# Side-chain requirements of a nanobody against bacterial aspartate ammonia-lyase

The target is bacterial aspartate ammonia-lyase: MPKAISRNKTARGNSAQFFVAGELCRRGHSAVVTLGNTPNTDILCSNEEGTRFVHVQVKTYVPGNRTVTVGIKAEKDFGKNFIWVLAGIPAADSNQPFEYYIVPSALVAENVAESHRLWLADAERLQKSRKDSTVRVIHIPPSTSYNGWSIDAFKNRWDLIDALLANPV

The starting nanobody, numbered sequentially along its chain, is: QVQLQESGGGLVQAGGSLRLSCAASGNISSIKSMGWYRQAPGKEREFVAAIDRYGGQYYADSVKGRFTISRDNAKNTVYLQMNSLKPEDTAVYYCASLVLNYWGQGTQVTVSS

Structure prediction before any mutation:
Amino acid sequence: MPKAISRNKTARGNSAQFFVAGELCRRGHSAVVTLGNTPNTDILCSNEEGTRFVHVQVKTYVPGNRTVTVGIKAEKDFGKNFIWVLAGIPAADSNQPFEYYIVPSALVAENVAESHRLWLADAERLQKSRKDSTVRVIHIPPSTSYNGWSIDAFKNRWDLIDALLANPV
Amino acid sequence: QVQLQESGGGLVQAGGSLRLSCAASGNISSIKSMGWYRQAPGKEREFVAAIDRYGGQYYADSVKGRFTISRDNAKNTVYLQMNSLKPEDTAVYYCASLVLNYWGQGTQVTVSS
Repeated sequence: MPKAISRNKTARGNSAQFFVAGELCRRGHSAVVTLGNTPNTDILCSNEEGTRFVHVQVKTYVPGNRTVTVGIKAEKDFGKNFIWVLAGIPAADSNQPFEYYIVPSALVAENVAESHRLWLADAERLQKSRKDSTVRVIHIPPSTSYNGWSIDAFKNRWDLIDALLANPV
Repeated sequence: QVQLQESGGGLVQAGGSLRLSCAASGNISSIKSMGWYRQAPGKEREFVAAIDRYGGQYYADSVKGRFTISRDNAKNTVYLQMNSLKPEDTAVYYCASLVLNYWGQGTQVTVSS
């Protein structure tokens, strides 16, 4: 059912954005979920004073998945103040915990491009989607990227966003 | 095309400090993020620390607060300052690009109790 698949993914994606924005607010920041007319930014986050900003892109997966889809745009480094939040949102009837990985755009860009290149080169894979694709993924721990990199060190690293928003005291 | 040369390993007593260096040479314009990995005997290679092109630093939980990664772009060198060393830190330490599958030869760090 095409509508059921789209509806479920849309609701899970909305859930992820609200939980991420909620956590940023809980940590004392101002977080605004965009209306979808802001390219590459799902949440615009600022410090209380409005003098520093972080752009947040949210991508959603189900806990237990080996990967999350991030798209070809992820190969671009959007700068120091751009963070990807990879949100593992469990089904409503699941006891699995929510998962969050906070990953800087610079690291995403470098690793997504190389992982895709190596994925295409893997001759033991017989998937048709490996040729001429704009699909890009990040591997979710315990899975690692094809270049061996893992995002495990970025689990719950909300402090990375806190640091970008901190004013000198 | 890119050569990574680690130095600074050795034998140290628990509680001591070591500073590892990783000098990059060759066609280094493609290297943006660098990291340190380690491998103890009989174990899989594990992530230790990374530094991105903007100087952002990232650490494995097991070393956070004890190890500091830094970068000198003028010298094309990445450092790992290792303080409060424990016997569990004993391993071969590898410098690597995070992305481009360039690895150094490794340097042995041995922490005696």

All structures and effects on binding described here come from computation rather than measurement, and they may be mistaken.

## CDR2 and the neighbouring loops

The first mutant, R53Y+Y59V+L100N, is predicted to destabilize the complex relative to the starting design. In the binder's CDR2, R53 forms a salt bridge with target D77 and rests against target A106, whereas a tyrosine in its place finds no lasting partner. Binder position 59 only grazes target A153 and R157 with either side chain. In CDR3, N100 gives up the faint contact of L100 with target E114, and the unchanged V99 loses its packing against target N111. This mutant alone cannot apportion the loss among its mutations, and the starting design remains the current lead.

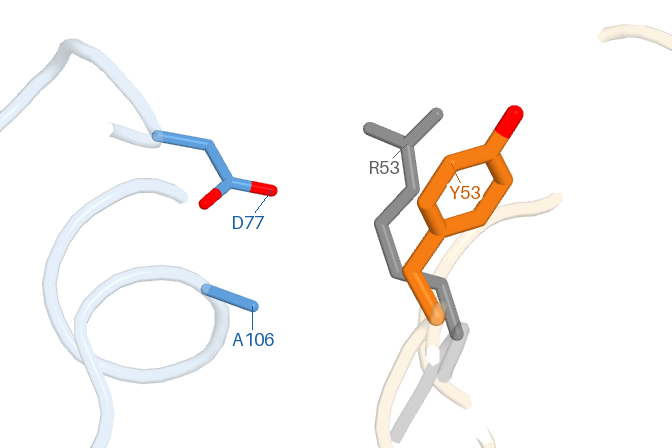
R53Y beside target D77 and A106, with the old side chain in gray, the new one in orange and target residues in blue. Each close-up shows one of several predicted models, with close polar atoms joined by dashes; the description keeps to bonds found in a majority of the models.

With R53I, predicted binding is essentially unchanged. Isoleucine cannot form the salt bridge to target D77, and it merely brushes that residue and target E110. The ion pair therefore seems to contribute little net stability, perhaps because the attraction is offset by the cost of stripping water from the charges and immobilizing a long side chain. The mutation is not kept.

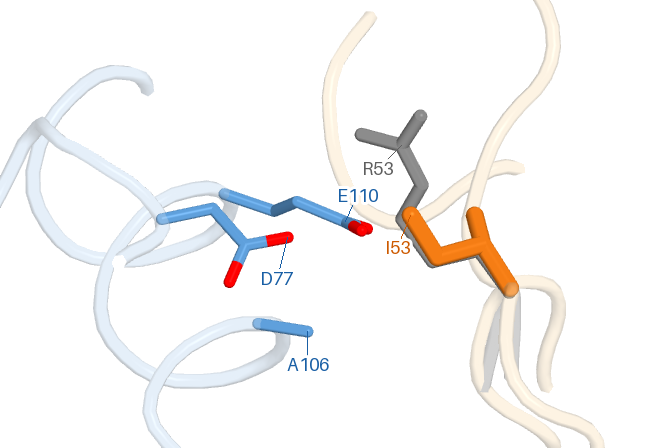
R53I with target D77, A106 and E110.

Y58L, also in CDR2, makes predicted binding far weaker. In the current lead, the tyrosine lies against a hydrophobic patch formed by target P104, L107, F154 and L160. With leucine, the nanobody has no reliably modelled position on the target, so its new contacts cannot be described. Since leucine is itself hydrophobic, the patch probably needs the reach and broad, flat face of the ring as well as a nonpolar partner.

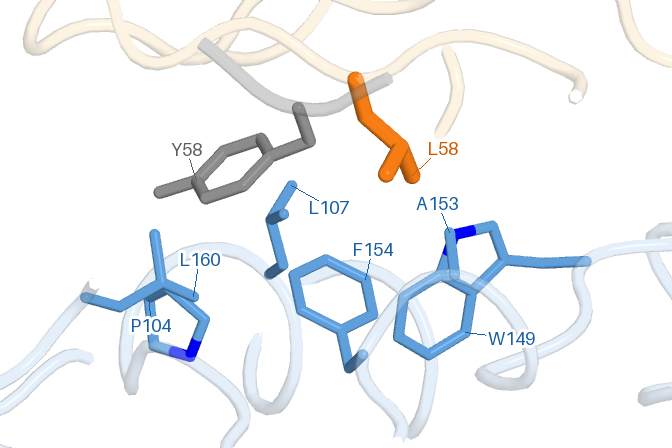
Y58L among target P104, L107, W149, A153, F154 and L160.

The combination S33G+Y54I+Y58F is predicted to destabilize the complex severely, and it leaves the binding mode uncertain. In the current lead, S33 of CDR1 hydrogen bonds to target E110 through both backbone and side chain, while Y54 of CDR2 hydrogen bonds to target D77 and lies against D77, G79, K80 and A106. Glycine removes the serine hydroxyl and can loosen the loop, and isoleucine removes both the ring and the hydroxyl of Y54. Phenylalanine retains the ring at binder position 58, but whether it would be tolerated alone cannot be read from this combination.

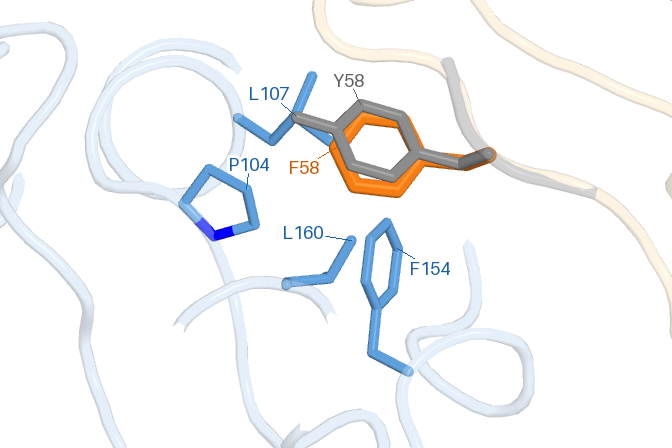
Y58F, with the mutant laid onto the earlier design's pose, beside target P104, L107, F154 and L160.

In CDR3, V99Y gives weaker predicted binding. The valine sits against E110, N111 and E114 on a target helix. Tyrosine keeps the contacts with the glutamates but loses N111, and added packing between binder R53 and target D77 does not make up the difference. A plausible reading is that a long, rigid ring follows this helical surface less well than a compact branched side chain does.

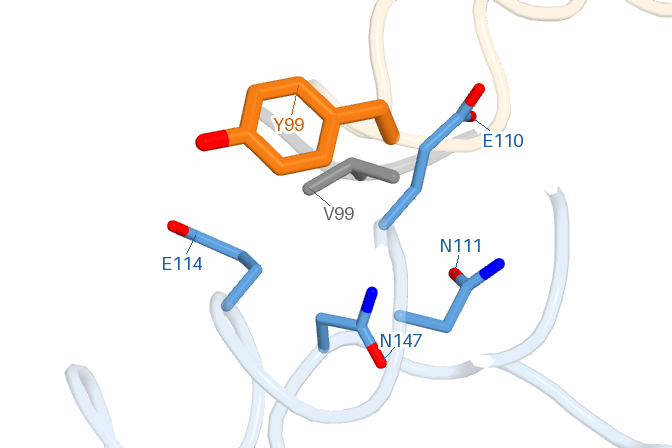
V99Y with target E110, N111, E114 and N147.

Predicted binding falls sharply with Y58D, and no dependable arrangement of the complex emerges. Aspartate would put a short, charged side chain where the tyrosine ring covers target P104, L107, F154 and L160. Burying a carboxylate against nonpolar groups is costly, which probably compounds the loss of the ring already seen with leucine.

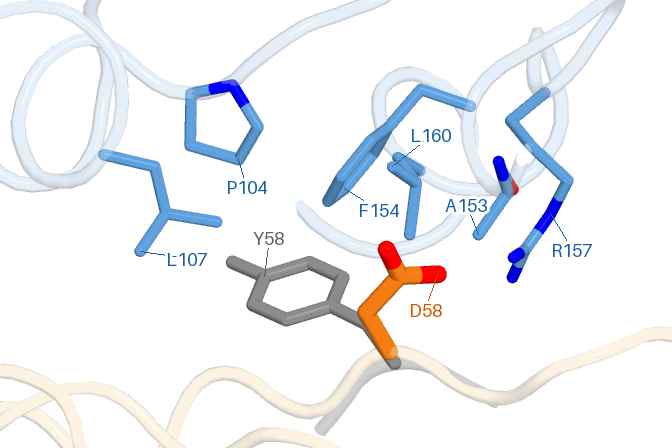
Y58D, superimposed on the earlier design's pose, with target P104, L107, A153, F154, R157 and L160.

R53Y on its own is predicted to destabilize the complex. As in the first mutant, binder position 53 loses its hold on target D77 and A106, and binder V99 no longer packs against target N111, so this mutation is sufficient for both changes. The missing salt bridge is an unlikely explanation by itself, because isoleucine also lacks it and carries no evident penalty. More probably, the bulky ring is poorly accommodated and subtly alters how the nanobody sits.

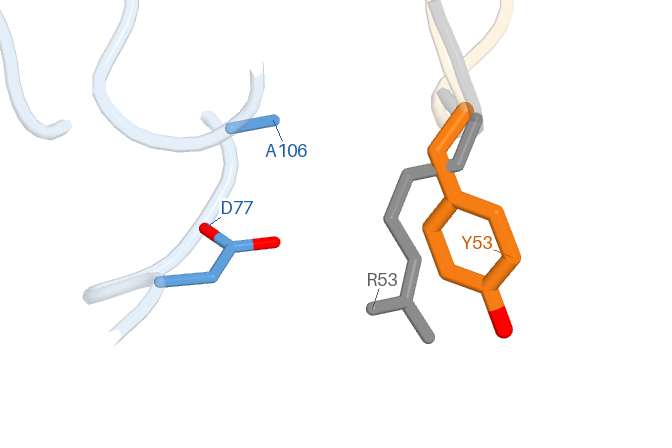
R53Y next to target D77 and A106.

D52V+L98A+V99K has far weaker predicted binding than the current lead, which is still the starting design. Before mutation, binder D52 in CDR2 leans on target L107, and binder L98 in CDR3 lightly touches target L107, N111, N147 and W149. A lysine at binder position 99 might seem to complement target E110 and E114, yet the mutant cannot be placed on the target with any certainty. Whatever charge attraction it offers does not rescue the combination, and the individual effects remain unresolved.

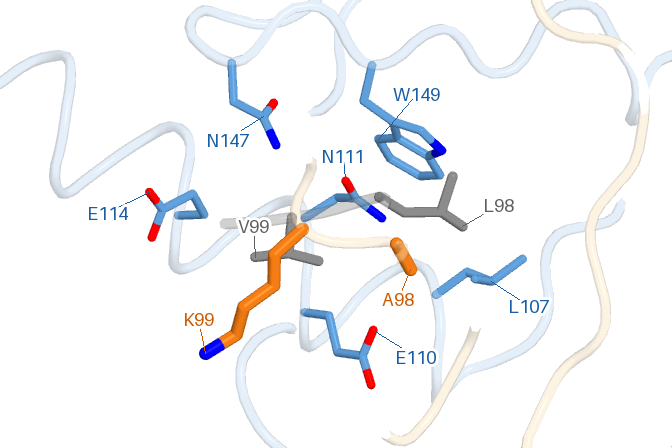
V99K and L98A with target L107, E110, N111, E114, N147 and W149.

Y58H is predicted to destabilize the complex greatly, again without a trustworthy structure. Histidine is aromatic, but its ring is smaller and more polar than that of tyrosine and would cover target P104, L107, F154 and L160 less well. Taken with leucine and aspartate, it suggests that this binder position needs a side chain that is at once large, flat and mostly nonpolar.

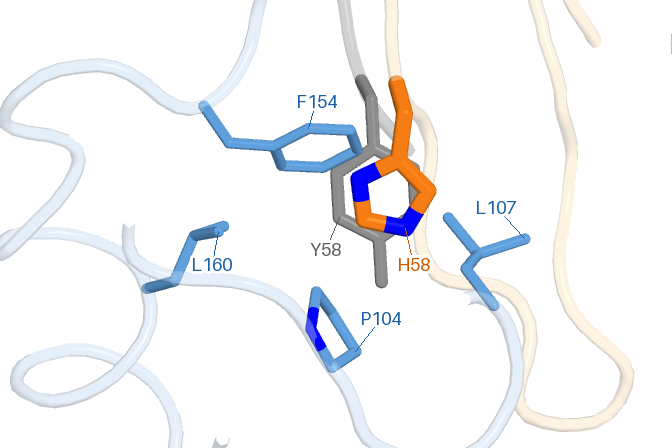
Y58H beside target P104, L107, F154 and L160.

For R53I+Y54K+L98I, predicted binding is much weaker, and the nanobody's placement is ill defined. R53I alone is neutral, so suspicion falls on the other mutations or on their interplay. Lysine at binder position 54 could in principle pair with target D77, but it removes the ring that lies along target G79, K80 and A106 and brings a positive charge near K80. L98I, which moves the side-chain branch closer to the CDR3 backbone, may also contribute.

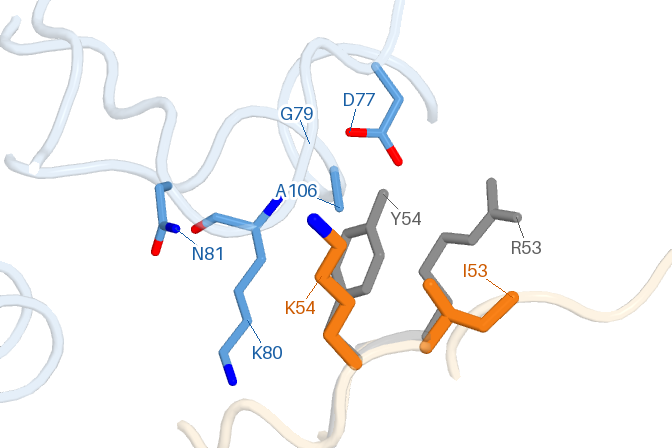
Y54K and R53I, overlaid on the earlier design's pose, with target D77, G79, K80, N81 and A106.

R53K leaves the predicted stability of the complex about where it is. Lysine preserves the salt bridge to target D77 and gives up the packing against target A106. Arginine, lysine and isoleucine thus perform similarly at this binder position despite their different contacts, and only tyrosine stands apart. The current lead retains R53.

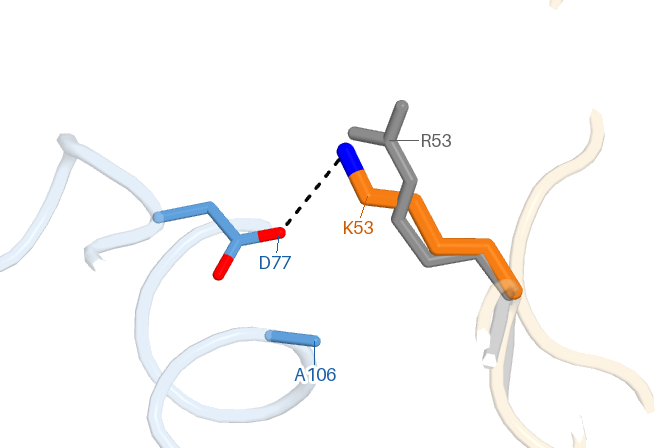
R53K with target D77 and A106.

A large loss of predicted binding follows from Y54E, for which no credible bound structure is obtained. This mutant isolates binder position 54, where the tyrosine hydrogen bonds to target D77 and spreads over G79, K80 and A106. Glutamate lacks that flat surface and would bring a negative charge close to D77. Lost packing, a lost hydrogen bond and repulsion are all plausible causes, and the result makes it more likely that replacing Y54 also harms the earlier combinations.

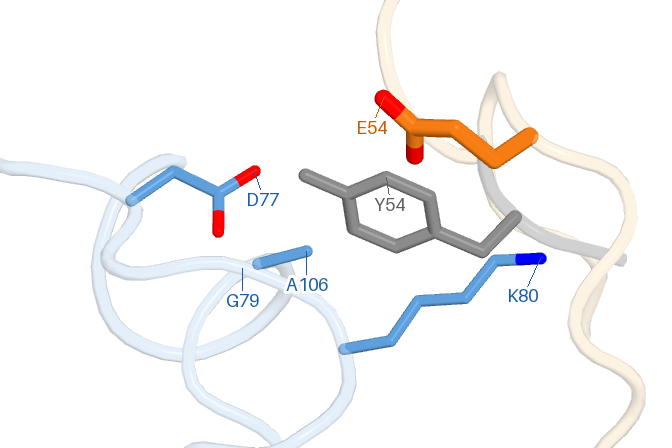
Y54E beside target D77, G79, K80 and A106.

## The target helix around E110 and E114

V99I is predicted to stabilize the complex, and this mutant becomes the current lead. Isoleucine keeps the valine's contacts with target E110, N111 and E114 and extends to target W149, while its backbone gains a hydrogen bond to target N147. The side chain is only one carbon larger and has the same branching next to the backbone. Set against V99Y, this suggests that the site rewards a modest aliphatic extension, which can bridge the helix and the nearby target loop without losing N111.

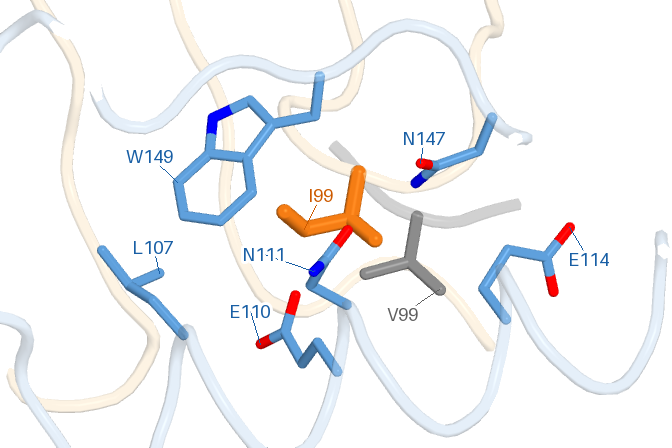
V99I among target L107, E110, N111, E114, N147 and W149.

Adding S30R in CDR1 makes predicted binding stronger. The serine has no persistent contact with the target, whereas arginine is long enough to form a salt bridge with target E114. Nearby, binder K32 gains a backbone hydrogen bond to target E110. The new arginine also approaches the like charge of target R117, but the favourable interactions appear to outweigh any repulsion. The current lead now carries S30R+V99I.

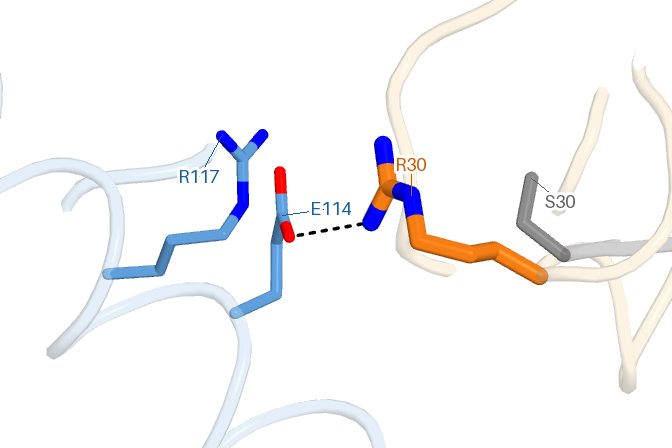
S30R with target E114 and R117.

On this background, K32Y+R53Y+Q57W is predicted to destabilize the complex drastically, leaving no well-defined binding mode. Binder K32 lies against target E110 in addition to its backbone hydrogen bond, while Q57 in CDR2 only skims target L160. R53Y is already unfavourable alone in the starting design, though less severely. The additional aromatic groups may crowd the interface or disturb CDR1 at the helix, but neither K32Y nor Q57W is tested separately, and none of these mutations is retained.

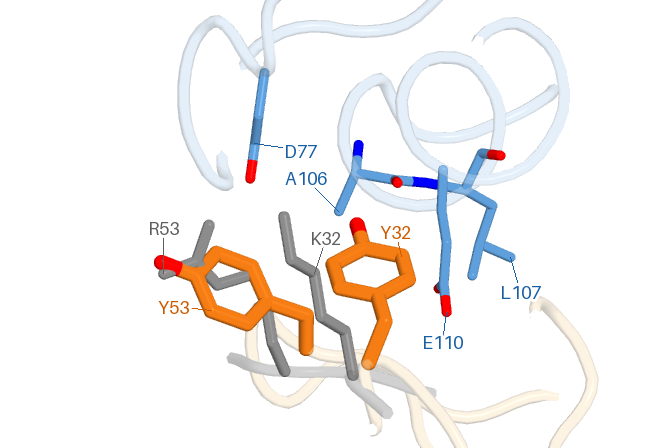
K32Y and R53Y, placed onto the earlier design's pose, with target D77, A106, L107 and E110.

## CDR3 and the target loop at N147 and W149

N101G makes no appreciable difference to predicted binding. The asparagine, in CDR3, has only a glancing contact with target N147, and glycine has no steady contact at all. This side chain appears dispensable, but its removal brings no benefit by itself, and the current lead stays as it is.

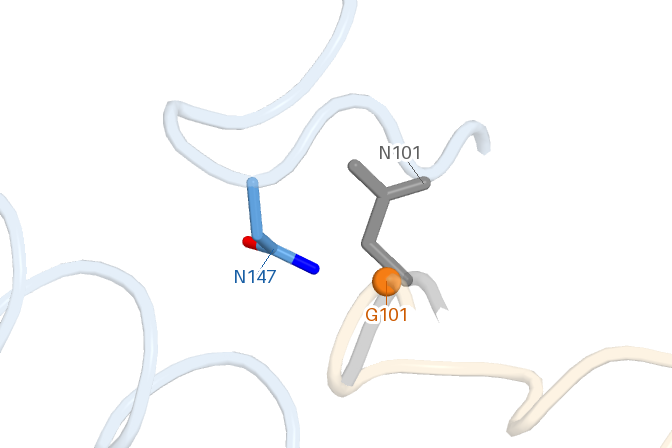
N101G beside target N147.

R53I+L98P+N101G gives stronger predicted binding and replaces the current lead. Binder I53 trades the salt bridge for light contact with target D77 and A106, and G101 just brushes target N147. Binder L98, which in the preceding lead lies against target L107 and W149, becomes a proline that packs only against W149. The new contacts arise at its neighbours, as binder I99 now reaches target L107 and binder L100 forms a backbone hydrogen bond with target N147.

Proline restricts the backbone and may hold CDR3 in a shape that suits this surface. R53I and N101G are each neutral when tried alone, which makes L98P an attractive explanation. It is never isolated, however, and the benefit could depend on the combination, for example on the freedom that glycine gives the same loop.

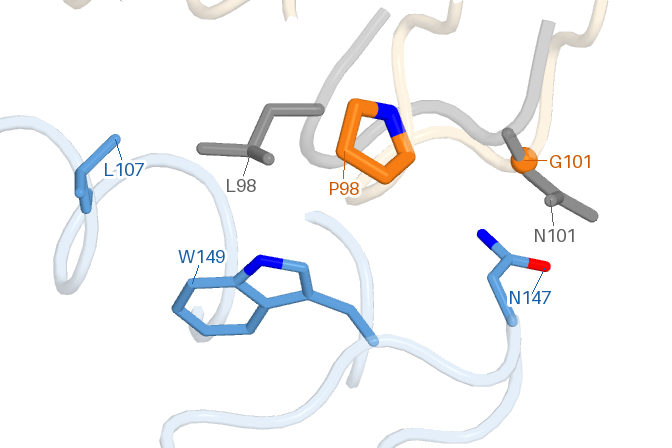
L98P and N101G with target L107, N147 and W149.

## The interface as a whole

The best design carries S30R+R53I+L98P+V99I+N101G. Its predicted binding is far stronger than that of the starting nanobody, and its interface is modelled with confidence.

Its sequence is: QVQLQESGGGLVQAGGSLRLSCAASGNISRIKSMGWYRQAPGKEREFVAAIDIYGGQYYADSVKGRFTISRDNAKNTVYLQMNSLKPEDTAVYYCASPILGYWGQGTQVTVSS

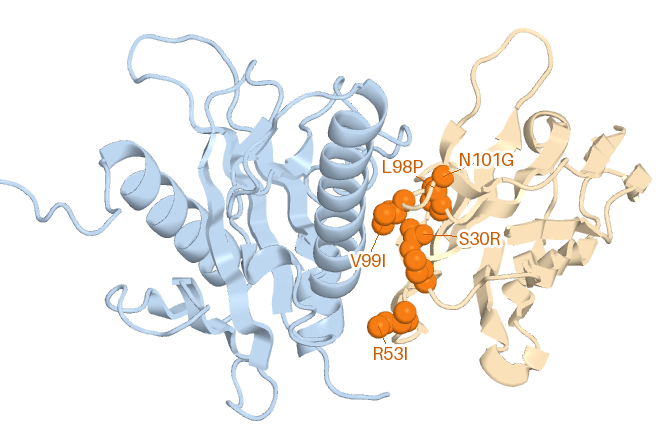
The whole final complex, with the target in pale blue, the binder in pale orange and the side chains that differ from the start as orange spheres.

The predictions favor a binder that keeps its CDR2 tyrosines at positions 54 and 58. Y58 covers the hydrophobic patch of target P104, L107, F154 and L160, and Y54 combines ring packing with a hydrogen bond to target D77. Along the target helix, they favor a long, positive side chain at binder position 30 to pair with E114, with binder K32 and S33 hydrogen bonding to E110. In CDR3, the preferred arrangement is a branched aliphatic isoleucine at position 99, accompanied by P98 and G101, so that the loop rests on target W149 and offers its backbone to target N147.

Binder position 53 does not appear to need its charge and accepts arginine, lysine or isoleucine. The predictions argue against tyrosine at positions 53 and 99 and, most strongly among the single mutations, against exchanging Y54 for an acidic residue or Y58 for a smaller or more polar one.